Side-chain substitutions in an antibody Fv modelled against a YCII-related protein

A surface that mixes aromatic rings with acidic and basic groups poses a twofold problem: a binder must cover the nonpolar patches while giving suitable partners to the polar groups it buries. The YCII-related domain-containing protein from an Alphaproteobacteria bacterium presented such a surface to an antibody Fv. All structures were computed, and every effect on binding was inferred from how a model judged the interface, with nothing measured.

Target sequence: MYVLFGVKTDDIEEANKWLEELLCERSQGRHNEYVGEYYKFGGFSGETVKLCSGTTEDEEGDYPTDEDHPDWALLVFLDDTAEDSARLKALEARPDRFEKLRANRYEDDERDGS

Starting Fv: VH: EVQLQQSGAELVRAGSSVKMSCKASGYNSYDDIFNWVKQRPGQGLEWIGYILQNNGRKKYNEKFKGKTTLTVDKSSSTAYMQLRSLTSEDSAVYFCARDPDMFSPQVMEYWGQGTTLTVSS VL: DISMTQGTSSLSARLGDRVTISCRASQDVGDFLNWYQQKPDGTVSLLIYYIENLASGVPSRFSGSGSGTDYSLTISTLEQEDIATYFCQQGRKSPFTFGGGTKLEIK

Structure prediction before any mutation:
């Protein structure tokens, strides 16, 4: 399952502190070509939480990181998660800080239910 | 499972243009990045550029700027590459490849079968 | 640009041999080092991502290692289906670059 949240601040450092406290974990600051600077919780496999800008750019201009939710300054991607995930439940418990924008299941999630 | 189906082989004259396609089907990630990769006969792989299906954001290898235009049709999950002002140096196999998401840059997990382009003088 | 060098362009080995393919980056690429396999029919597939992680469906006889600028791909026990050309690739910085490839043949 893949879940997207909008963050109710435009300050990425404040949002990172919110997530570190909420999840009881330290994030890792990362950079990549597609999203720029972001904060990551979790490893390279399994569930991850990623905090990034809601805007990215190329030589032609600025783009929303998610076209369907262009008005959010900051986004949180919760990837490869179970419905009973502690991290997911923690984010859902703070609608004053994080607004759920999308939740998607794919064919692999269907096989997990068997 | 994710499959990338590329358009068929092309035989075109020097100086003309060609547009080839790459259609994604099966399991979809919401972060669909299409990469394009060139391989001349008997040679290695060369990255051309990427385009994001979601918002159309793109980046080119500087070597291919001016030669190449990348576009995408989000509704059909199809990426396109146009090559212009063709020369014999453009004769190659062109692959499309997809990263699984925006947080796995250049982990090209899925590859198309390639499109062979032959440019005749 | 970050150049990727595979010092051996062609390598012959026997079935059952342990094979190691080397790759050197012109600068540190962090975790962004991947390996691809190109079969003789021209098909390309991801083998290893982020230095040491096996892609889905890749047999456990494949492994990756390295850090900084020096990386390697190892096949613990060579099988017939492993006849291919192997490319390393860096995903750290645009333009994203591949090594020249190492063609693996059965002796």
């Amino acid at each position: 399952m893949y879940v997207l949240f909008g963050v109710k601040t435009d300050d990425i450092e404040e949002a990172n502190k919110w997530l570190e406290e909420l999840l009881c974990e330290r994030s890792q600051g990362r950079h990549n070509e597609y999203v720029g600077e972001y904060y990551k919780f979790g490893g390279f496999s399994g569930e991850t939480v990623k905090l990034c800008s809601g805007t990215t750019e190329d030589e032609e201009g600025d783009y929303p990181t998610d076209e369907d939710h262009p008005d959010w300054a900051l986004l949180v991607f919760l990837d490869d998660t179970a419905e009973d995930s502690a991290r997911l439940k923690a984010l859902e418990a703070r609608p004053d800080r994080f607004e759920k924008l999308r939740a998607n299941r794919y064919e692999d999630d269907e096989r997990d239910g068997s | 499972e994710v499959q990338l189906q590329q358009s068929g082989a092309e035989l075109v004259r020097a100086g003309s243009s060609v547009k080839m396609s790459c259609k994604a089907s099966g399991y979809n990630s919401y972060d669909d990045i299409f990469n394009w990769v060139k391989q001349r006969p008997g040679q290695g792989l060369e990255w051309i550029g990427y385009i994001l299906q979601n918002n159309g954001r793109k980046k080119y290898n500087e070597k291919f700027k001016g030669k190449t235009t990348l576009t995408v049709d989000k509704s059909s999950s199809t990426a396109y590459m146009q090559l212009r002002s063709l020369t014999s140096e453009d004769s190659a196999v062109y692959f499309c490849a997809r990263d699984p998401d925006m947080f796995s840059p250049q982990v090209m997990e899925y590859w198309g079968q390639g499109t062979t382009l032959t440019v005749s003088s | 640009d970050i150049s990727m060098t595979q010092g051996t362009s062609s390598l012959s080995a026997r079935l059952g041999d342990r094979v190691t393919i080397s790759c050197r980056a012109s600068q540190d690429v962090g975790d962004f080092l991947n390996w691809y396999q190109q079969k003789p029919d021209g098909t390309v597939s991801l083998l290893i991502y982020y230095i040491e992680n096996l892609a889905s469906g890749v047999p456990s006889r494949f492994s990756g290692s390295g850090s900084g600028t020096d990386y390697s791909l190892t096949i613990s026990t060579l099988e017939q289906e492993d006849i291919a050309t192997y490319f390393c690739q860096q995903g750290r910085k645009s333009p994203f670059t591949f090594g020249g490839g190492t063609k693996l043949e059965i002796k």

Numbering ran sequentially along each chain. Each variant was built on and compared with the incumbent, the best design up to that point.

The first variant changed heavy leucine 52 to valine, at a CDR-H2 position with no consistent target contact. Predicted binding was essentially unchanged, and the starting design remained the incumbent. The valine rested against target Tyr34, and heavy Asn55 gained a hydrogen bond to the same residue, but neither contact brought a discernible advantage.

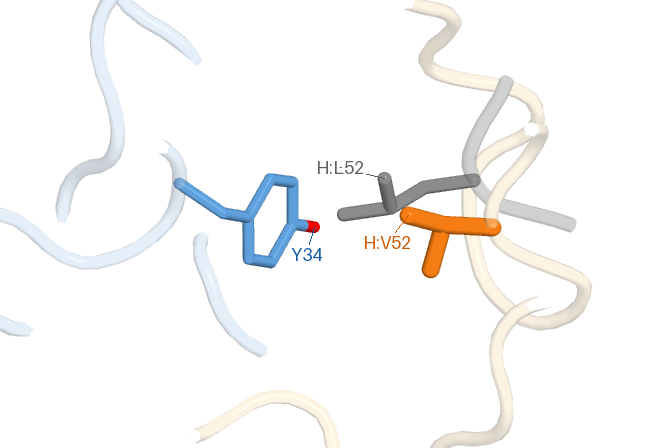
Heavy leucine 52 to valine beside target Tyr34, with the old side chain in gray, the new one in orange and the target in blue. These views use one predicted model apiece and draw its polar contacts as dashes; only those that persist from model to model count as bonds in the text.

Heavy lysine 59 to arginine was combined with heavy phenylalanine 103 to leucine. The lysine had formed a salt bridge with target Glu33, and the CDR-H3 phenylalanine had nestled among target Val35, Tyr38, Lys50, Cys52 and Phe77. With these substitutions, binding was expected to weaken greatly, and the variant was discarded. The model could not place it reliably. Since arginine preserved the charge, loss of the broad phenyl ring was the more plausible cause, although neither change was isolated.

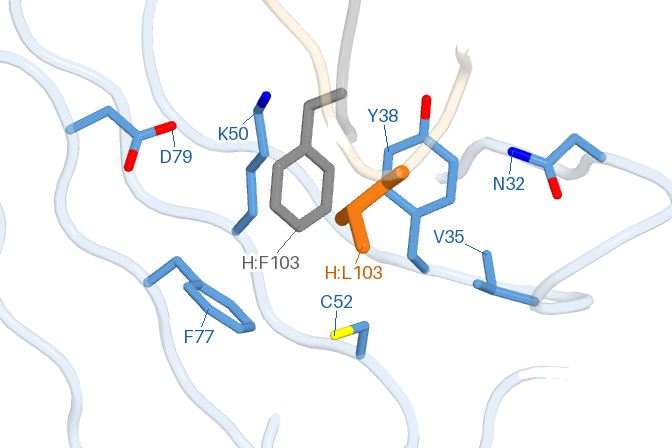
Heavy phenylalanine 103 to leucine among target Val35, Tyr38, Lys50, Cys52 and Phe77.

Another variant introduced heavy asparagine 28 to glutamine, tyrosine 50 to aspartate and aspartate 99 to glutamate. Asn28 had grazed target Tyr106, while Tyr50 had leaned on target Tyr34 and Asp99 had hydrogen-bonded to it. The predicted effect on binding was negligible, and the incumbent stayed. Both new acids touched and hydrogen-bonded to Tyr34, Gln28 made a backbone hydrogen bond to Tyr106, and heavy Arg57 bonded to the backbone of target Glu33. These polar contacts may merely have compensated for the lost ring.

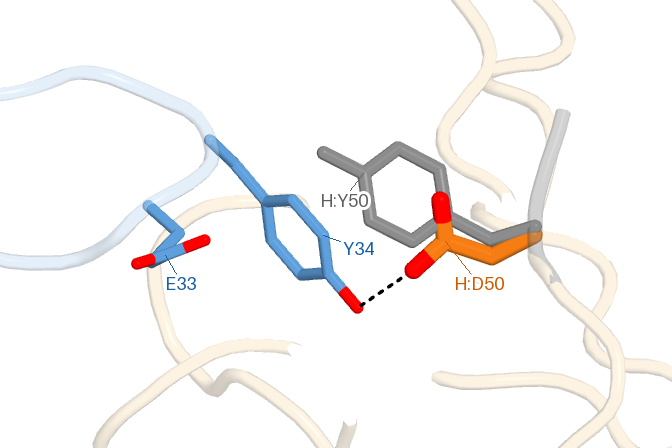
Heavy tyrosine 50 to aspartate near target Glu33 and Tyr34.

Heavy tyrosine 50 to tryptophan, methionine 102 to isoleucine and proline 105 to leucine were then applied together. All three original residues had touched target Tyr34, with Met102 also reaching target Asn32, Val35, Thr65 and Phe77, and Pro105 meeting Asn32. The Fv's hold was predicted to tighten, and this variant became the incumbent. All three replacements still met Tyr34. Ile102 kept the backbone hydrogen bond to Asn32 and the Val35 contact but no longer reached Thr65 or Phe77. A closer nonpolar fit around Tyr34 could have explained the gain, which belonged to the set as a whole.

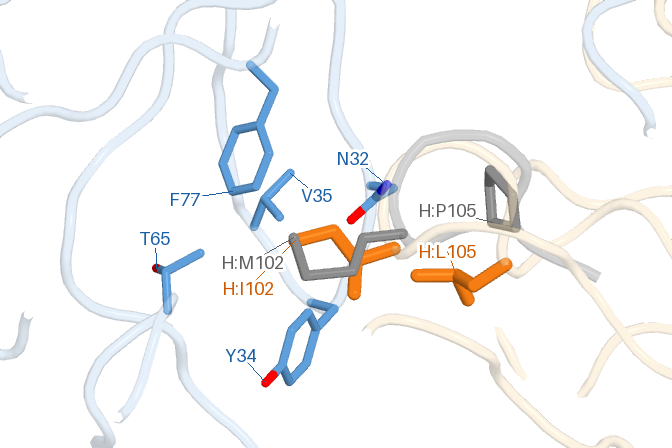
Heavy methionine 102 to isoleucine and proline 105 to leucine, with target Asn32, Tyr34, Val35, Thr65 and Phe77.

Heavy serine 29 to asparagine altered a CDR-H1 residue that had only brushed target Tyr106. Computed binding stayed about level, and the substitution was not kept. The asparagine brushed target Tyr2 instead, apparently trading one marginal contact for another.

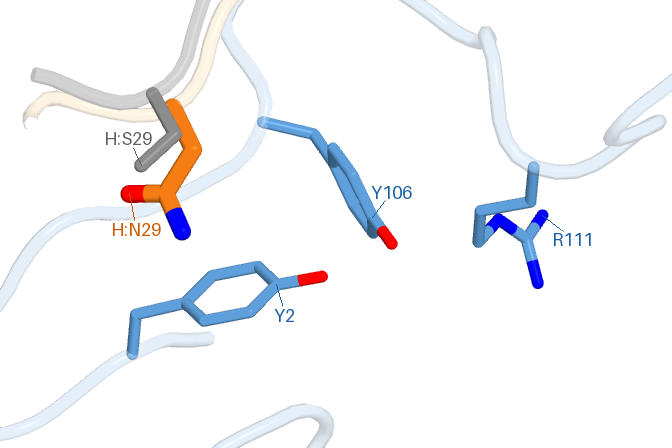
Heavy serine 29 to asparagine near target Tyr2, Tyr106 and Arg111.

Heavy tryptophan 50 to lysine was paired with light serine 94 to glutamate. The tryptophan had lain against target Tyr34, and the serine had hydrogen-bonded to target Glu33 through both backbone and side chain. Binding was expected to weaken sharply, so the incumbent stood. No dependable complex emerged. Replacing a hydroxyl with a carboxylate beside Glu33 may have caused repulsion, while lysine put a flexible, charged chain where a ring had been; either could have been responsible.

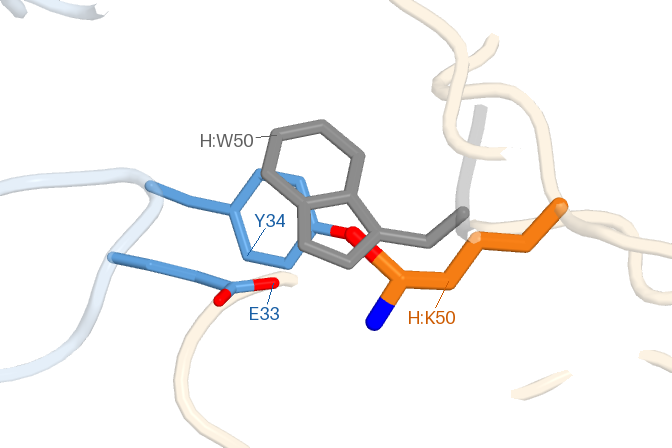
Heavy tryptophan 50 to lysine near target Glu33 and Tyr34.

Heavy tyrosine 30 to arginine came with light tyrosine 49 to leucine. In the incumbent, the heavy tyrosine had contacted target Arg102, and the light one, a framework residue, had met target Phe44. The prediction indicated no net change in binding, and the pair was set aside. The arginine only skimmed target Tyr106, and the leucine scarcely reached Phe44. Both changes could have been harmless, or their effects could have cancelled.

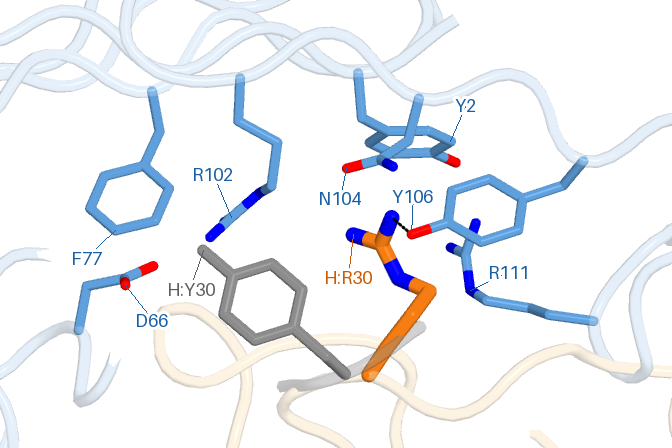
Heavy tyrosine 30 to arginine, with target residues including Tyr2, Phe77, Arg102 and Tyr106.

A further variant combined heavy phenylalanine 103 to leucine with light tyrosine 49 to serine and light serine 56 to alanine. Phe103 had occupied its pocket with its backbone bonded to target Asn32, Tyr49 had touched target Phe44, and Ser56 had made no lasting contact. The modelled hold loosened greatly, and the variant was dropped. Leu103 retained Asn32, Val35, Lys50 and Phe77 on the target but lost Tyr38 and Cys52. Heavy Ile102 lost its Asn32 bond and Val35 contact, and Ser49 fell short of Phe44. New contacts from heavy Ser29 to target Tyr106 and heavy Asp31 to target Arg102 did not compensate. Leucine probably underfilled the pocket, although the missing light-chain ring may also have contributed.

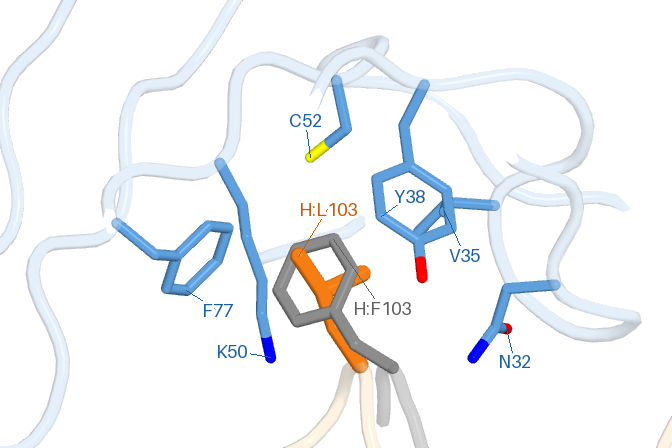
Heavy phenylalanine 103 to leucine with target Asn32, Val35, Tyr38, Lys50, Cys52 and Phe77.

Heavy aspartate 32 to methionine was tried with light aspartate 31 to threonine. The former had no regular target partner, whereas the latter, in CDR-L1, had formed a salt bridge with target Arg30. Predicted binding declined, and neither substitution was retained. Neither new residue engaged the target consistently. The lost ion pair was the simplest explanation, though an indirect effect of the methionine on CDR-H1 was not excluded.

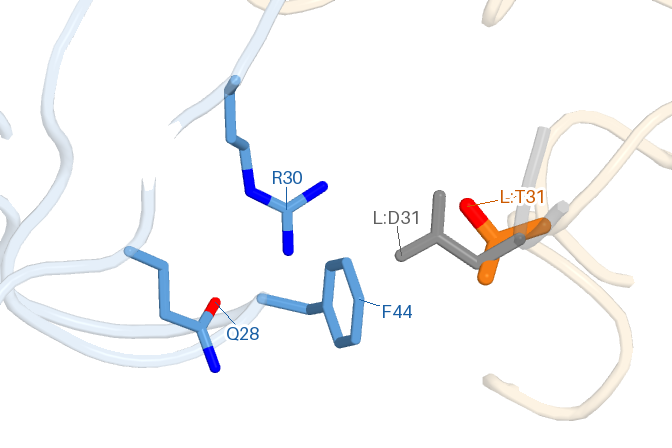
Light aspartate 31 to threonine near target Gln28, Arg30 and Phe44.

Heavy aspartate 101 to proline, heavy glutamine 106 to leucine and light serine 56 to glutamate formed the next variant. Asp101 had paired with target Lys50 while lying near the like-charged target Asp79; Gln106 had grazed target Asn32, and Ser56 had stood clear. Binding was expected to suffer severely, and the incumbent remained. The model found no convincing placement. Proline removed a salt bridge and may have distorted the backbone leading into Ile102 and Phe103, but its share of the loss was unresolved.

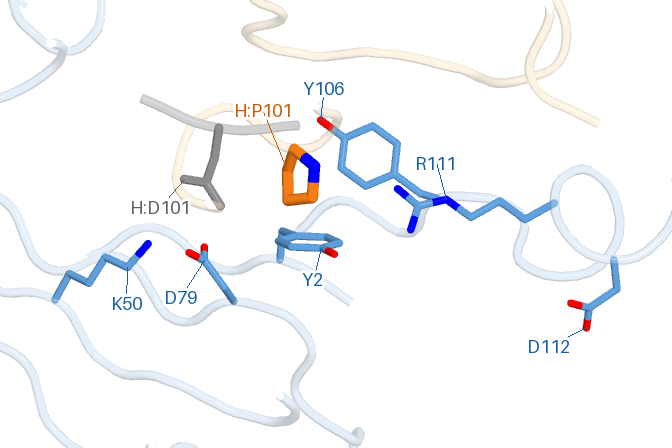
Heavy aspartate 101 to proline, with target residues including Lys50 and Asp79.

Heavy tyrosine 30 to arginine was next applied alone, again replacing the ring that had contacted target Arg102. The result was a predicted improvement in binding, and this variant became the incumbent. The contacts did not readily explain it: the arginine lay near the like-charged target Arg111, and heavy Leu105 lost target Tyr34, although light Arg92 gained a hydrogen bond to target His31. The contrast with the earlier pairing suggested that leucine at light 49 had masked a benefit.

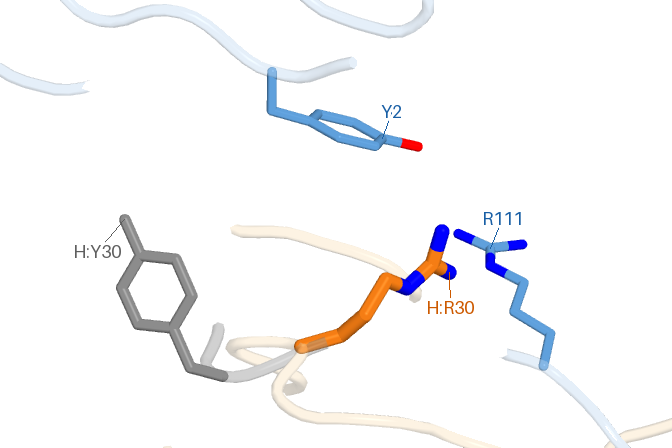
Heavy tyrosine 30 to arginine near target Tyr2 and Arg111, with the previous Fv superimposed on the new pose.

Light asparagine 53 to isoleucine changed a CDR-L2 residue lying against target Phe44. The hold was predicted to stay much the same, and asparagine was retained. Isoleucine met the same ring, suggesting that added hydrophobicity offered little at this position.

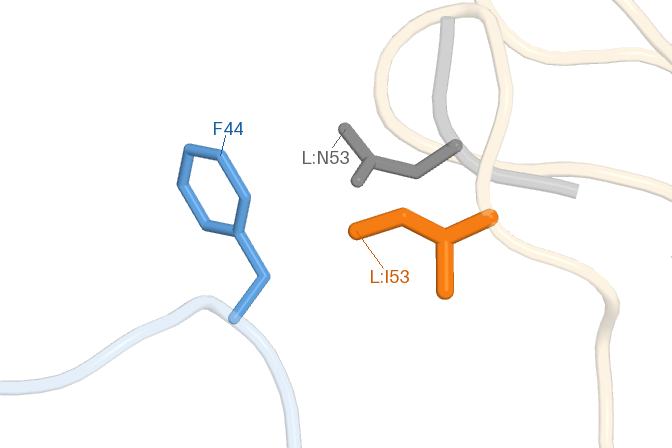
Light asparagine 53 to isoleucine beside target Phe44.

Heavy asparagine 28 to threonine, leucine 52 to valine and proline 100 to asparagine were introduced together. Asn28 had skimmed target Tyr106, Leu52 by now touched target Tyr34, and Pro100 had no stable contact. Computed binding was comparable to that of the incumbent, which stayed. Val52 kept Tyr34, while Thr28 and Asn100 found no partners. Heavy Asn55 and Leu105 picked up Tyr34 and heavy Asp101 paired with target Lys50, but Leu105 lost target Glu33 and light Arg92 lost target His31. The gains and losses apparently balanced.

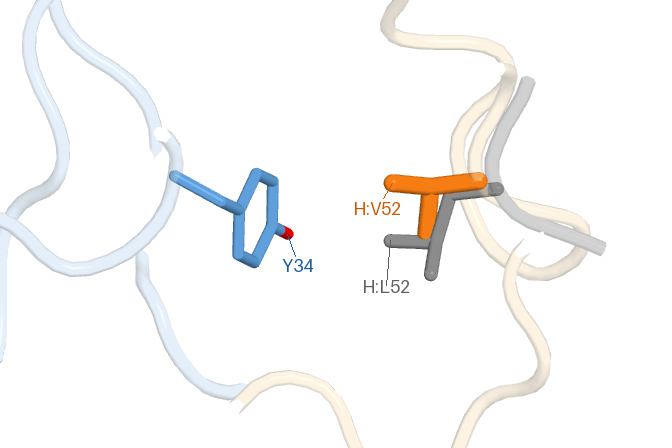
Heavy leucine 52 to valine beside target Tyr34.

Heavy tryptophan 50 to isoleucine and asparagine 55 to aspartate were combined with light phenylalanine 96 to arginine. The original residues had, respectively, covered target Tyr34, hydrogen-bonded to target Glu67 and touched target Glu33. Binding was expected to weaken drastically, and the variant was abandoned. Its position on the target was too uncertain to assign contacts. An acid facing Glu67 and the removal of two aromatic rings were all plausible liabilities.

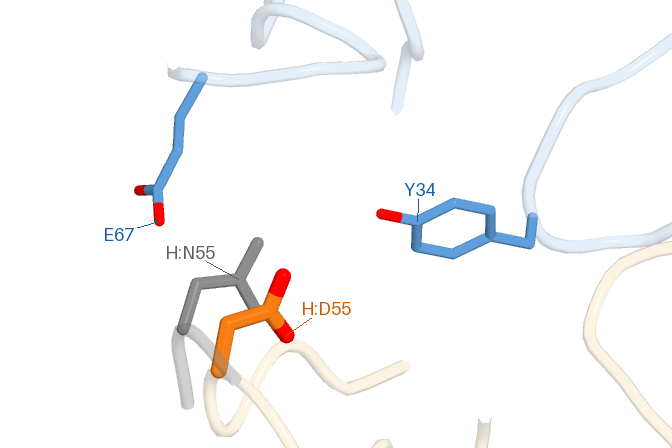
Heavy asparagine 55 to aspartate near target Tyr34 and Glu67.

Heavy leucine 52 to valine was also paired with heavy asparagine 54 to glutamine. Leu52 had touched target Tyr34, whereas Asn54 had made no sustained contact. Binding was predicted to strengthen, and the pair was carried forward as the incumbent. Gln54 lay along target Glu67 and hydrogen-bonded to the backbone of target Thr65 and Glu67, presumably owing to its extra methylene. Val52 kept Tyr34, which heavy Ile33 and Arg57 also engaged, although light Arg92 lost target His31 and heavy Arg30 approached the like-charged target Arg102. Valine's earlier neutral showings pointed toward glutamine as the source of the gain, but glutamine was never tested alone.

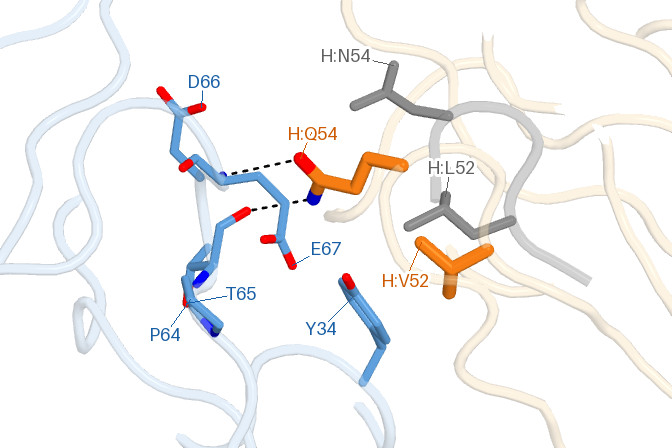
Heavy asparagine 54 to glutamine and leucine 52 to valine, with target Tyr34 and the stretch from Pro64 to Glu67.

Light tyrosine 49 to tryptophan enlarged the ring adjoining target Phe44. The predicted hold barely changed, and tyrosine was kept. Tryptophan maintained the contact without adding another, so its extra surface apparently went unused.

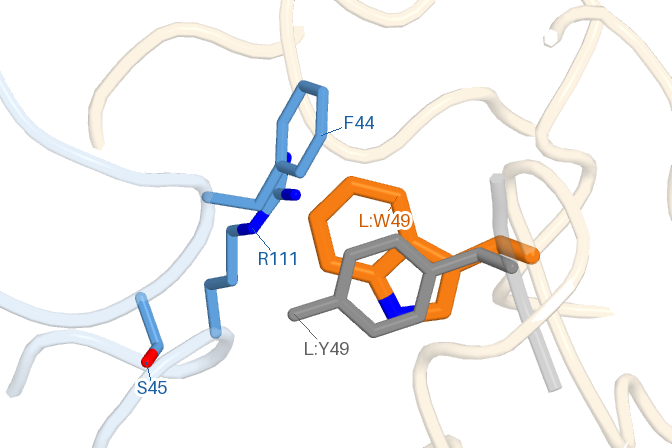
Light tyrosine 49 to tryptophan near target Phe44, Ser45 and Arg111.

The best design overall therefore carried heavy Arg30, Trp50, Val52, Gln54, Ile102 and Leu105 with the original light chain. Its interface was modelled with confidence, and it was predicted to bind far better than the starting Fv.

Final Fv: VH: EVQLQQSGAELVRAGSSVKMSCKASGYNSRDDIFNWVKQRPGQGLEWIGWIVQQNGRKKYNEKFKGKTTLTVDKSSSTAYMQLRSLTSEDSAVYFCARDPDIFSLQVMEYWGQGTTLTVSS VL: DISMTQGTSSLSARLGDRVTISCRASQDVGDFLNWYQQKPDGTVSLLIYYIENLASGVPSRFSGSGSGTDYSLTISTLEQEDIATYFCQQGRKSPFTFGGGTKLEIK

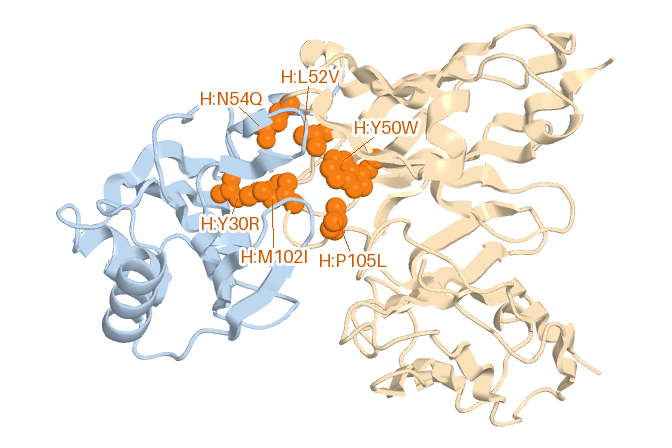
The final complex, with the target in pale blue, the Fv in pale orange and side chains differing from the start as orange spheres.

Taken together, the predictions favored a nonpolar enclosure of target Tyr34 by heavy Ile33, Trp50, Val52, Ile102 and Leu105, although aspartate at heavy 50 was tolerated in one combination. They favored phenylalanine at heavy 103 for the pocket lined by target Val35, Tyr38, Lys50, Cys52 and Phe77. Target Phe44 appeared adequately served by light Tyr49, Tyr50 and Asn53.

Around this core, the models favored neutral amides at heavy 54 and 55 facing target Thr65 and Glu67, a hydroxyl at light 94 for target Glu33, and an acid at light 31 for target Arg30. Heavy Arg57 paired with target Asp58. Arginine was preferred at heavy 30, where in the final model it formed a salt bridge with target Asp79 and lay against target Tyr2 and Phe77. The predictions argued against shrinking heavy Phe103, placing acids opposite target Glu33 or Glu67, removing the light Asp31 charge, or introducing proline at heavy 101, though each caution rested on variants with several substitutions.